# A helical minibinder against shikimate kinase

The starting design was a 67-residue helical minibinder that lay against a shikimate kinase from Eubacteriales, mainly through its first and fourth helices.

Target sequence: MNHIILIGFMGAGKTSVGQALARDMQLTFADTDERIEAQQKKKINDIFAQYGEAYFRDLETDMLHQLQTEEQRLVISVGGGLPVRRENRELLRKLGTVVYLQAQVETLVGRLRGDTTRPKLAGGDLREKIETLMQQREAFYLEAAQLLVATDKKSVKNIIKEIEDYVL

Starting binder: EPTALELFQYLRRVANAPSPEELREIAKEFRERFKGSPDEPLVEGLLEGDPEAIKKQVRSYMGFFLR

The two are predicted to dock like this:
Amino acid sequence: MNHIILIGFMGAGKTSVGQALARDMQLTFADTDERIEAQQKKKINDIFAQYGEAYFRDLETDMLHQLQTEEQRLVISVGGGLPVRRENRELLRKLGTVVYLQAQVETLVGRLRGDTTRPKLAGGDLREKIETLMQQREAFYLEAAQLLVATDKKSVKNIIKEIEDYVL
Amino acid sequence: EPTALELFQYLRRVANAPSPEELREIAKEFRERFKGSPDEPLVEGLLEGDPEAIKKQVRSYMGFFLR
Repeated sequence: MNHIILIGFMGAGKTSVGQALARDMQLTFADTDERIEAQQKKKINDIFAQYGEAYFRDLETDMLHQLQTEEQRLVISVGGGLPVRRENRELLRKLGTVVYLQAQVETLVGRLRGDTTRPKLAGGDLREKIETLMQQREAFYLEAAQLLVATDKKSVKNIIKEIEDYVL
Repeated sequence: EPTALELFQYLRRVANAPSPEELREIAKEFRERFKGSPDEPLVEGLLEGDPEAIKKQVRSYMGFFLR
């Protein structure tokens, strides 16, 4: 199927944009992190704690293989680290149109500081951590994407219109 | 002086340490590198306890931040 796949850093709005886009296009929304958690019956942080990062990255790749047999067109949100693996970038391109939702570092910092579900992110120099991680990842997002959508100062409605104009 | 890149590198080294002895050596280096930095409280908190607890704490933090 020619899915619509949203990539980008955590806090970029992949969930809210993806849900709105799926609703507007009458497609199902899927989140790969949620599917992994459901299949493993375990939260991602506990998967990391028990099995480590490499194991989780393998689960991400396995999820992309599973999506190849999906019988309905989806709007798919993937985790921020998923596009780092070259094999995953290749699988994403086979799955459909990859859209990079780009947000400025300051926007990401503001959203993550307000996220009480991740309390350990509040310590130290959060801005430097996010900036460094984005600098490591953005080249992979740019390589994987067919469409880059800058999200700052845009409504969700305008963002989904940009995506729809590209894919319709 | 220590950078976020150095932080991520130490986190991965601790998370993947092949033995408790090597983990303790990495942890000693990690503490020293971040002594006096804004991240010192984070590093000290992650390195509390025995090697198994430290490994799980570091891996859990990576799951919050690096997923």

On the binder's first helix, A4, L7 and F8 rested against the target helix running from E128 to L133, and R12 formed a salt bridge with the target's E53. The binder's D39, on helix 3, paired with the target's K129. Helix 4 reached from the target's F48 and A49 across to K120 and L121, and the binder ended with R67 beside the target's G81.

No binding was measured, and every structure and outcome here came from computational prediction. At each step, a script edited the current lead, the best design up to that point.

## The terminal residue and the first helix

The first step, R to I at position 67, gave far worse predicted binding than the starting design. The arginine had lain against the target's I44 and F48 and hydrogen-bonded to N45, with backbone bonds to R57 and G81. The variant could not be placed reliably. A short, branched side chain probably suited this polar site poorly, even though it removed a positive charge near the target's R118.

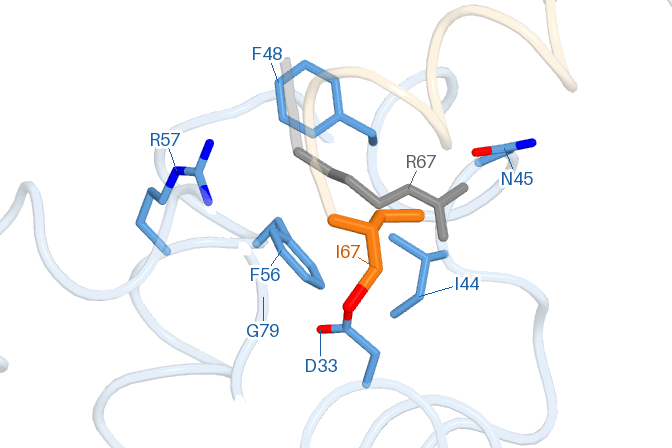
R to I at position 67 near the target's I44, N45, F48 and R57, with the old side chain gray, the new one orange and target residues blue. Dashes in these pictures mark polar contacts in a single prediction; only those that persist from model to model count as bonds in the text.

Applied to the same binder, R to Y at position 12 was predicted to be detrimental to binding. The salt bridge to the target's E53 disappeared, and the tyrosine instead met N45, D46 and A49, hydrogen-bonding to D46. The binder's A4 also lost touch with the target's T132. The new contacts apparently could not replace the charge pair.

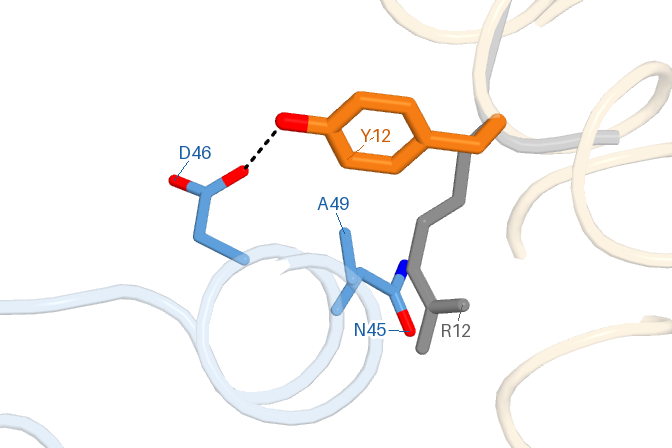
R to Y at position 12 beside the target's N45, D46 and A49, with the old binder laid onto the new pose.

## Helix 4 and the rim of the interface

With L to F at position 5, L to E at 42, F to R at 64 and F to D at 65, the binder was predicted to bind far less avidly. Its L5 and L42 had only grazed the target, but F64 had leaned on the target's N45 and R118, and F65 had sat among M10, L121, L126, K129 and L133. No dependable pose emerged. A charge in that largely hydrophobic pocket was a plausible culprit, though the edits were not separated.

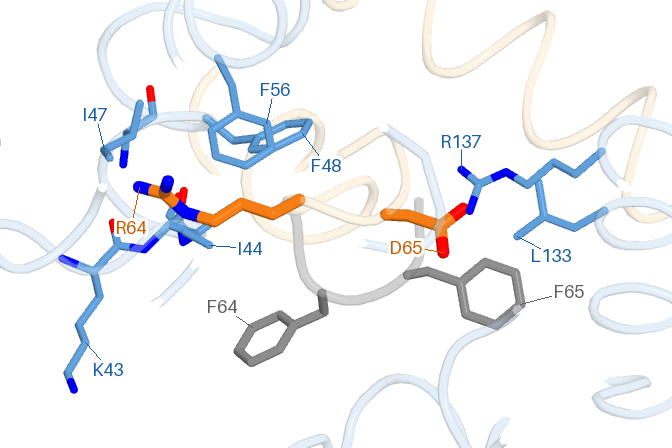
F to D at position 65 and F to R at 64, laid onto the earlier pose near the target's N45, F48, L133 and R137.

The binder was next changed by T to Y at position 3, and a large impairment of predicted binding followed. The threonine, in the N-terminal loop, had just brushed the target's E128. So slight a contact did not explain why the variant lacked a convincing pose.

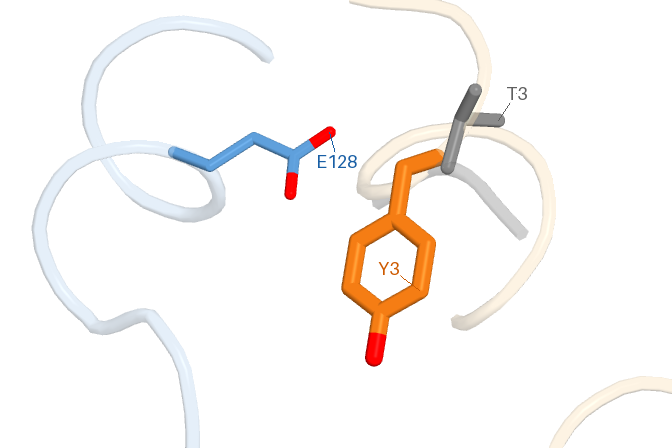
T to Y at position 3, laid onto the earlier pose beside the target's E128.

R to A at position 12 was expected to weaken binding greatly. Alanine could not keep the salt bridge to the target's E53, and the placement became uncertain. Tyrosine had fared less badly, perhaps because it found other partners, but both results suggested that the positive charge mattered.

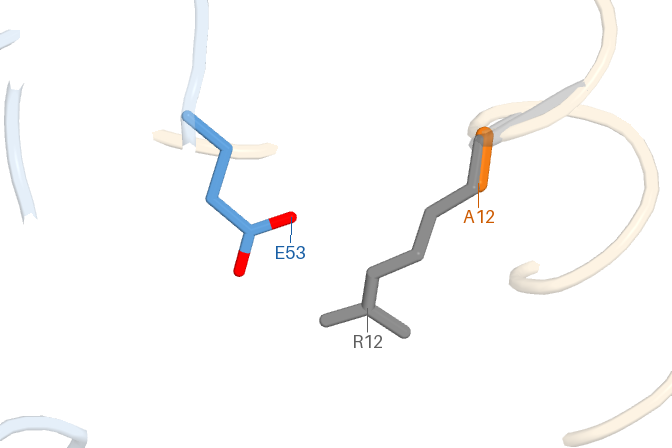
R to A at position 12, laid onto the earlier pose opposite the target's E53.

## Around the target's K120 to K129

D to Y at position 39 left predicted binding far below that of the current lead, still the starting design. It removed helix 3's salt bridge to the target's K129, and no trustworthy pose remained. Either the missing charge or the added bulk could have been responsible.

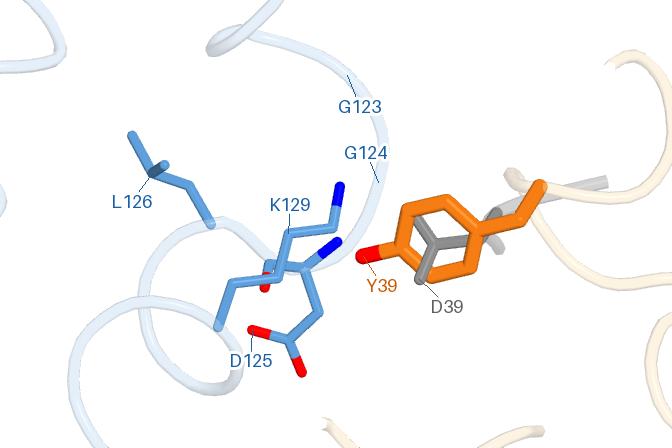
D to Y at position 39, laid onto the earlier pose near the target's G124, D125 and K129.

On helix 4, Y to K at position 61 was predicted to be severely detrimental to binding. The tyrosine had rested on the target's K120, whereas the lysine variant had no well-defined position. Trading a ring for a positive charge beside a lysine probably cost packing and added repulsion.

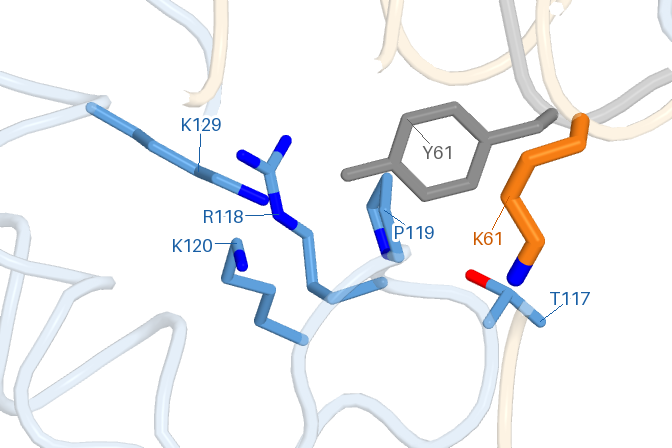
Y to K at position 61 near the target's R118, P119 and K120.

With P to S at position 38, the binder was predicted to bind more avidly. The proline, in the loop before helix 3, had scarcely reached the target's G124, while the serine made a backbone-to-backbone hydrogen bond with it. Serine has the backbone NH that proline lacks and allows more flexibility, either of which might have helped. This design became the current lead.

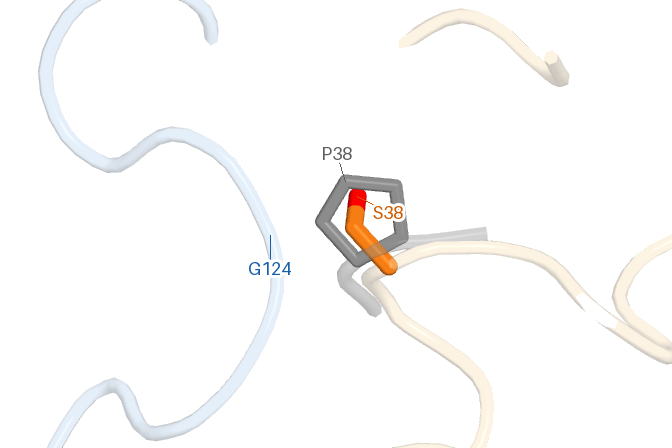
P to S at position 38 beside the target's G124.

## The face of helix 4

The edit F to V at position 65 brought a large loss of predicted binding. In the current lead, the ring had touched the target's M10, L126 and K129, but valine made only a backbone hydrogen bond to R137. The binder shifted, its R12, N16 and M62 gaining contacts around the target's A49 and Q50 while its A4 left E128 and K129. Valine was probably too short for the pocket, and its branching is also unfavorable in a helix.

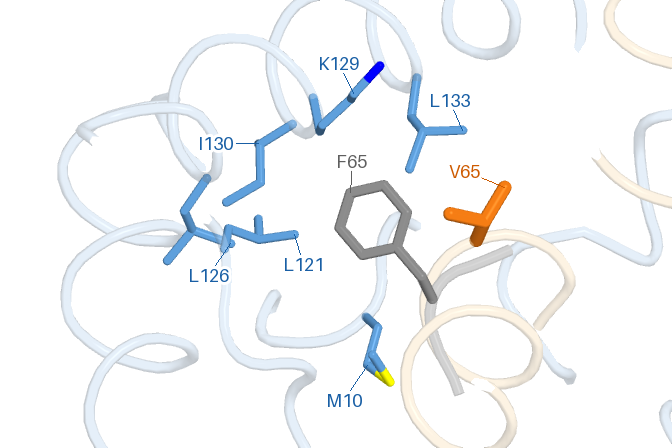
F to V at position 65 among the target's M10, L121, L126, K129 and L133.

Together, L to Y at position 7, S to W at 60, Y to L at 61 and F to Y at 64 were expected to weaken binding greatly. The binder moved to another surface. Its residue 7 left the target's K129 for V156, W60 and, marginally, L61 met the target's Q19, and Y64 lay on T15, D31 and E34. The binder's S38 lost its bond to the target's G124. Added bulk may have crowded the original site, but no single edit could be blamed.

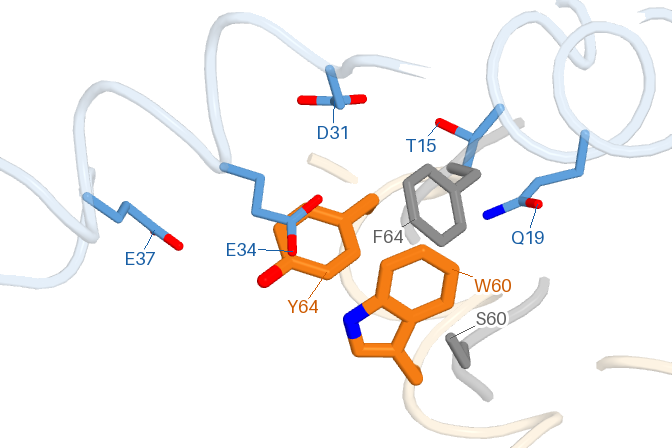
F to Y at position 64 and S to W at 60 near the target's T15, Q19, D31 and E34, with the old binder laid onto the new pose.

L to V at position 66 was far worse than the current lead in predicted binding. The leucine had lain on the target's L133, with its backbone hydrogen-bonded to R57 and R137. Valine gave no credible pose, perhaps because it reached less far or disturbed the helix end that presented those bonds.

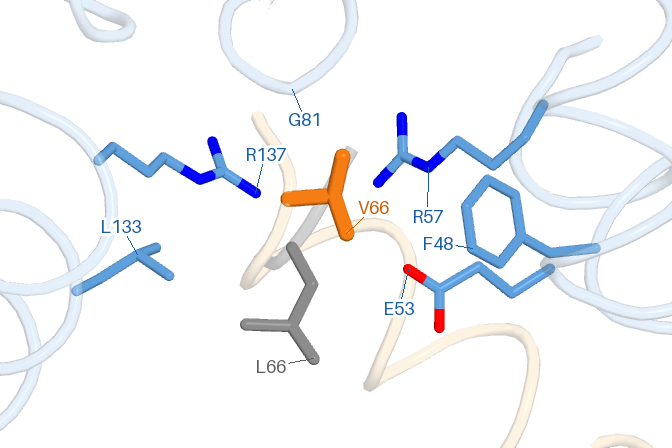
L to V at position 66, laid onto the earlier pose near the target's R57, L133 and R137.

Applied to the current lead, R to Y at position 59 was predicted to be strongly detrimental to binding. Tyrosine covered the same target residues as arginine, F48, A49 and G52, although the binder's K56 came away from the target's A49. That small difference hardly accounted for so large a drop.

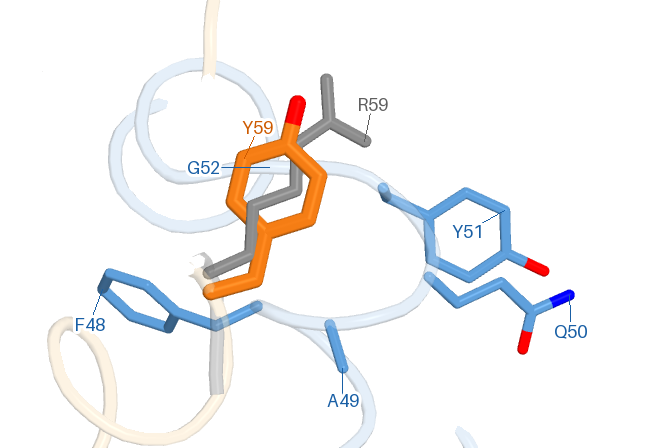
R to Y at position 59 against the target's F48, A49 and G52.

With R to P at position 59, the binder was predicted to bind far less avidly. Proline kept only the contact with the target's F48, and the binder's K56 again left the target's A49. Proline probably strained the helix, but since tyrosine also fared badly, arginine's length or charge may have mattered too.

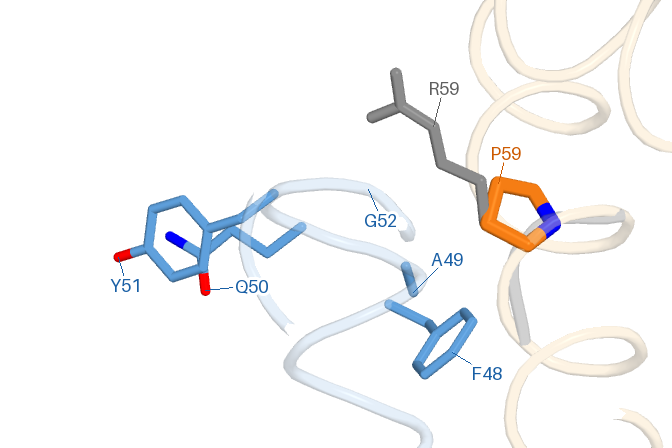
R to P at position 59 beside the target's F48, A49 and G52.

The binder was then changed by L to F at position 66, and the predicted result was enhanced binding. Its partners on the target stayed the same: L133 for packing, and R57 and R137 for backbone hydrogen bonds. The larger side chain may have filled the space better, which would also fit the result with valine. This became the current lead.

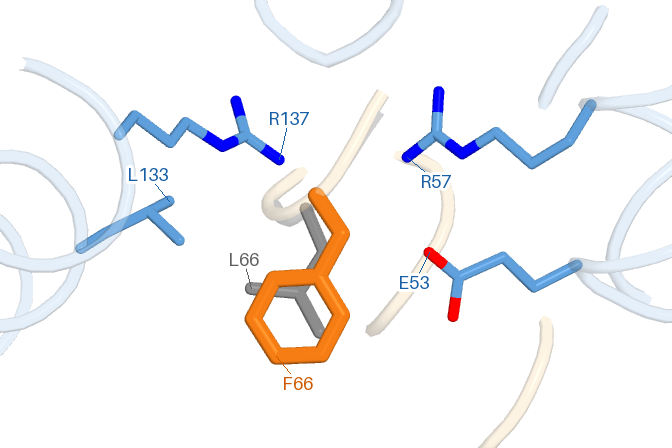
L to F at position 66 among the target's E53, R57, L133 and R137.

S to A at position 60 was expected to leave binding about as it was. Both side chains only skimmed the target's N45 and A49, so the hydroxyl seemed dispensable. The binder's F65 picked up a contact with the target's L126, but the edit was not kept.

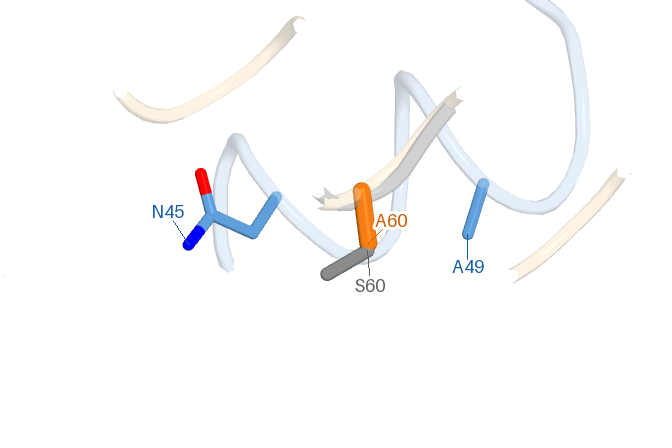
S to A at position 60 near the target's N45 and A49.

## Across both sides of the site

The combination of F to E at position 8, D to L at 39, R to H at 59 and G to D at 63 gave far worse predicted binding than the current lead. It removed the ring lying on the target's K129, T132 and L133, gave up the K129 salt bridge, replaced the arginine over F48 and put a charge where glycine had just cleared N45 and F48. The pose was left unresolved. Positions 39 and 59 had each proved sensitive alone, so there were several possible causes.

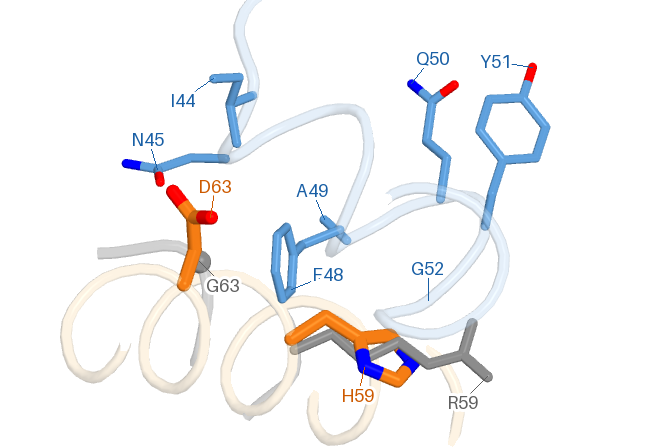
R to H at position 59 and G to D at 63, laid onto the earlier pose near the target's N45, F48, A49 and G52.

Applied together, L to F at position 7, S to A at 60, F to E at 64 and F to L at 65 were predicted to be beneficial for binding. The binder's F7 stayed on the target's K129, and its A60 now met the target's K120. Its E64 kept the old phenylalanine's packing against the target's N45 and R118, reached K120 and L121, and hydrogen-bonded to N45, R118 and the backbone of K120. An acid plausibly suited that basic loop.

The binder's L65 held on to the target's L121 and L133 but gave up M10, K129 and I130. Elsewhere, the binder's D39 gained a hydrogen bond to the backbone of the target's D125, and its Y61 settled on the target's L121. The gain could not be assigned to one edit, though alanine at 60 had been neutral alone. All four were carried into the new current lead.

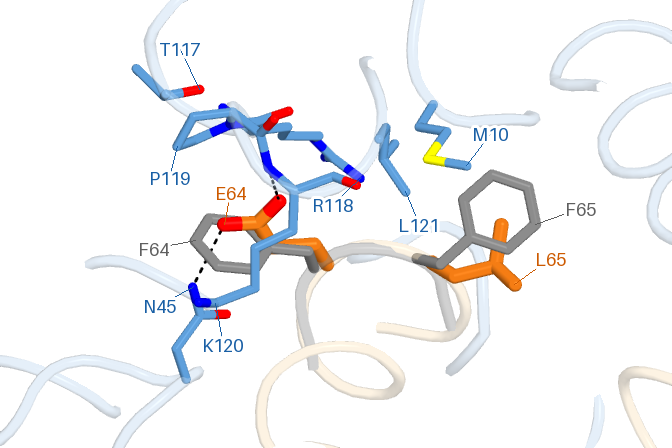
F to E at position 64 and F to L at 65 near the target's M10, N45, R118, K120 and L121.

With F to L at position 7, R to E at 12, E to D at 64 and R to M at 67, the binder was predicted to bind far less avidly, and it had no reliable placement. An acid would now face the target's E53, the shorter aspartate might not span N45 and K120, and methionine lacked arginine's polar tip for N45. Any of these could have contributed, as could the smaller residue against the target's K129.

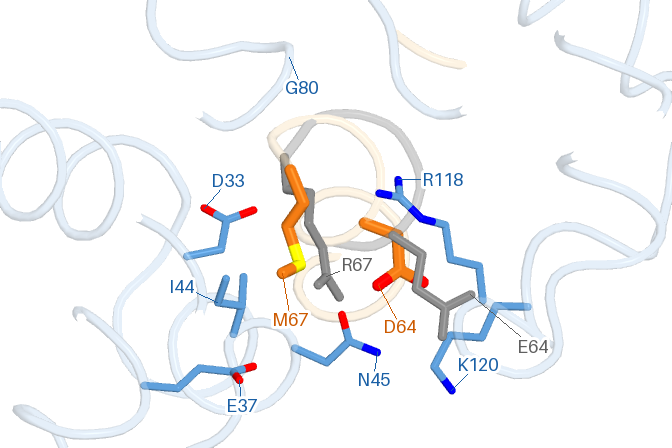
R to M at position 67 and E to D at 64, laid onto the earlier pose near the target's I44, N45, R118 and K120.

The edits L to F at position 5, F to L at 8, E to V at 64 and R to H at 67 together impaired predicted binding. The binder's F5 gained the target's T132, but its A4 lost that contact and its L8 no longer reached the target's K129. Valine at 64 gave up the target's K120. Histidine at 67 lay on the target's I44 and F48 and made backbone bonds with G80 and G81, but lost the bonds to N45 and R57. The thinner polar network may have mattered, though the edits were not tested apart.

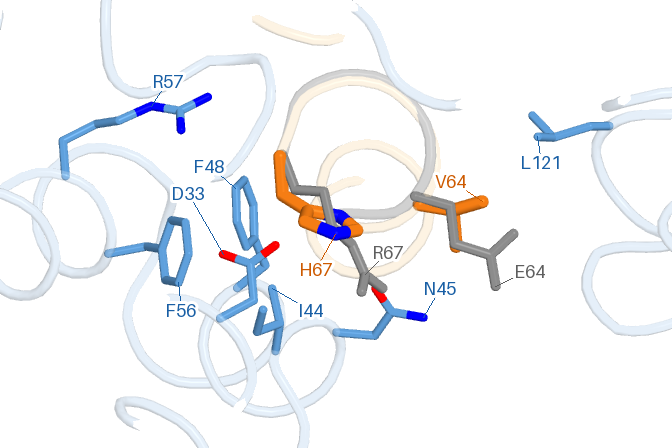
R to H at position 67 and E to V at 64 near the target's I44, N45, F48, R57 and L121.

## What this target wants

The best design carried L to F at position 7, P to S at 38, S to A at 60, F to E at 64, F to L at 65 and L to F at 66. Its predicted binding was far better than at the start, and its interface was modelled with confidence.

Final binder: EPTALEFFQYLRRVANAPSPEELREIAKEFRERFKGSSDEPLVEGLLEGDPEAIKKQVRAYMGELFR

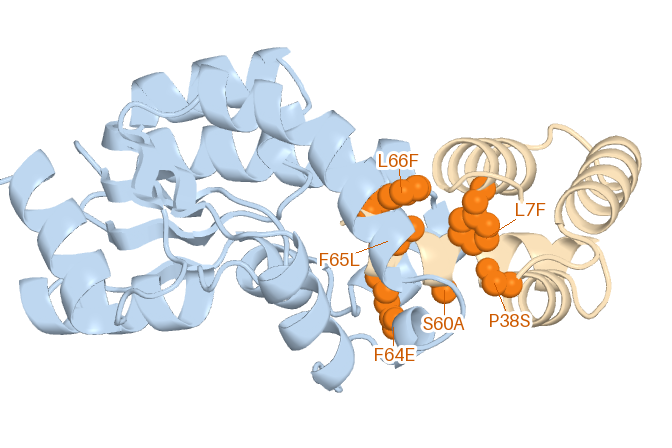
The final complex, with the target pale blue, the binder pale orange and the side chains that differ from the start as orange spheres.

The predictions favored a binder that gripped the target's E128 to L133 with A4, F7 and F8, supported by two charge pairs: the binder's R12 with the target's E53, and its D39 with the target's K129. Serine was preferred to proline at 38, although its bond to the target's G124 was not evident in the final model.

On helix 4, they favored arginine at 59 over the target's F48 and A49, a small residue at 60, and tyrosine at 61 against the target's K120 and L121. Glutamate at 64 appeared to suit the target's basic loop, though it was only tried alongside other edits. Positions 65 and 66 called for sizeable hydrophobic side chains near the target's L133, leucine or phenylalanine at 65 and preferably phenylalanine at 66. Arginine remained the choice at 67, where the binder's end bonded to the target's N45, R57 and G81.

The predictions argued against breaking either salt bridge, and against tyrosine at 3, tyrosine or proline at 59, lysine at 61, valine at 65 or 66, and isoleucine at 67.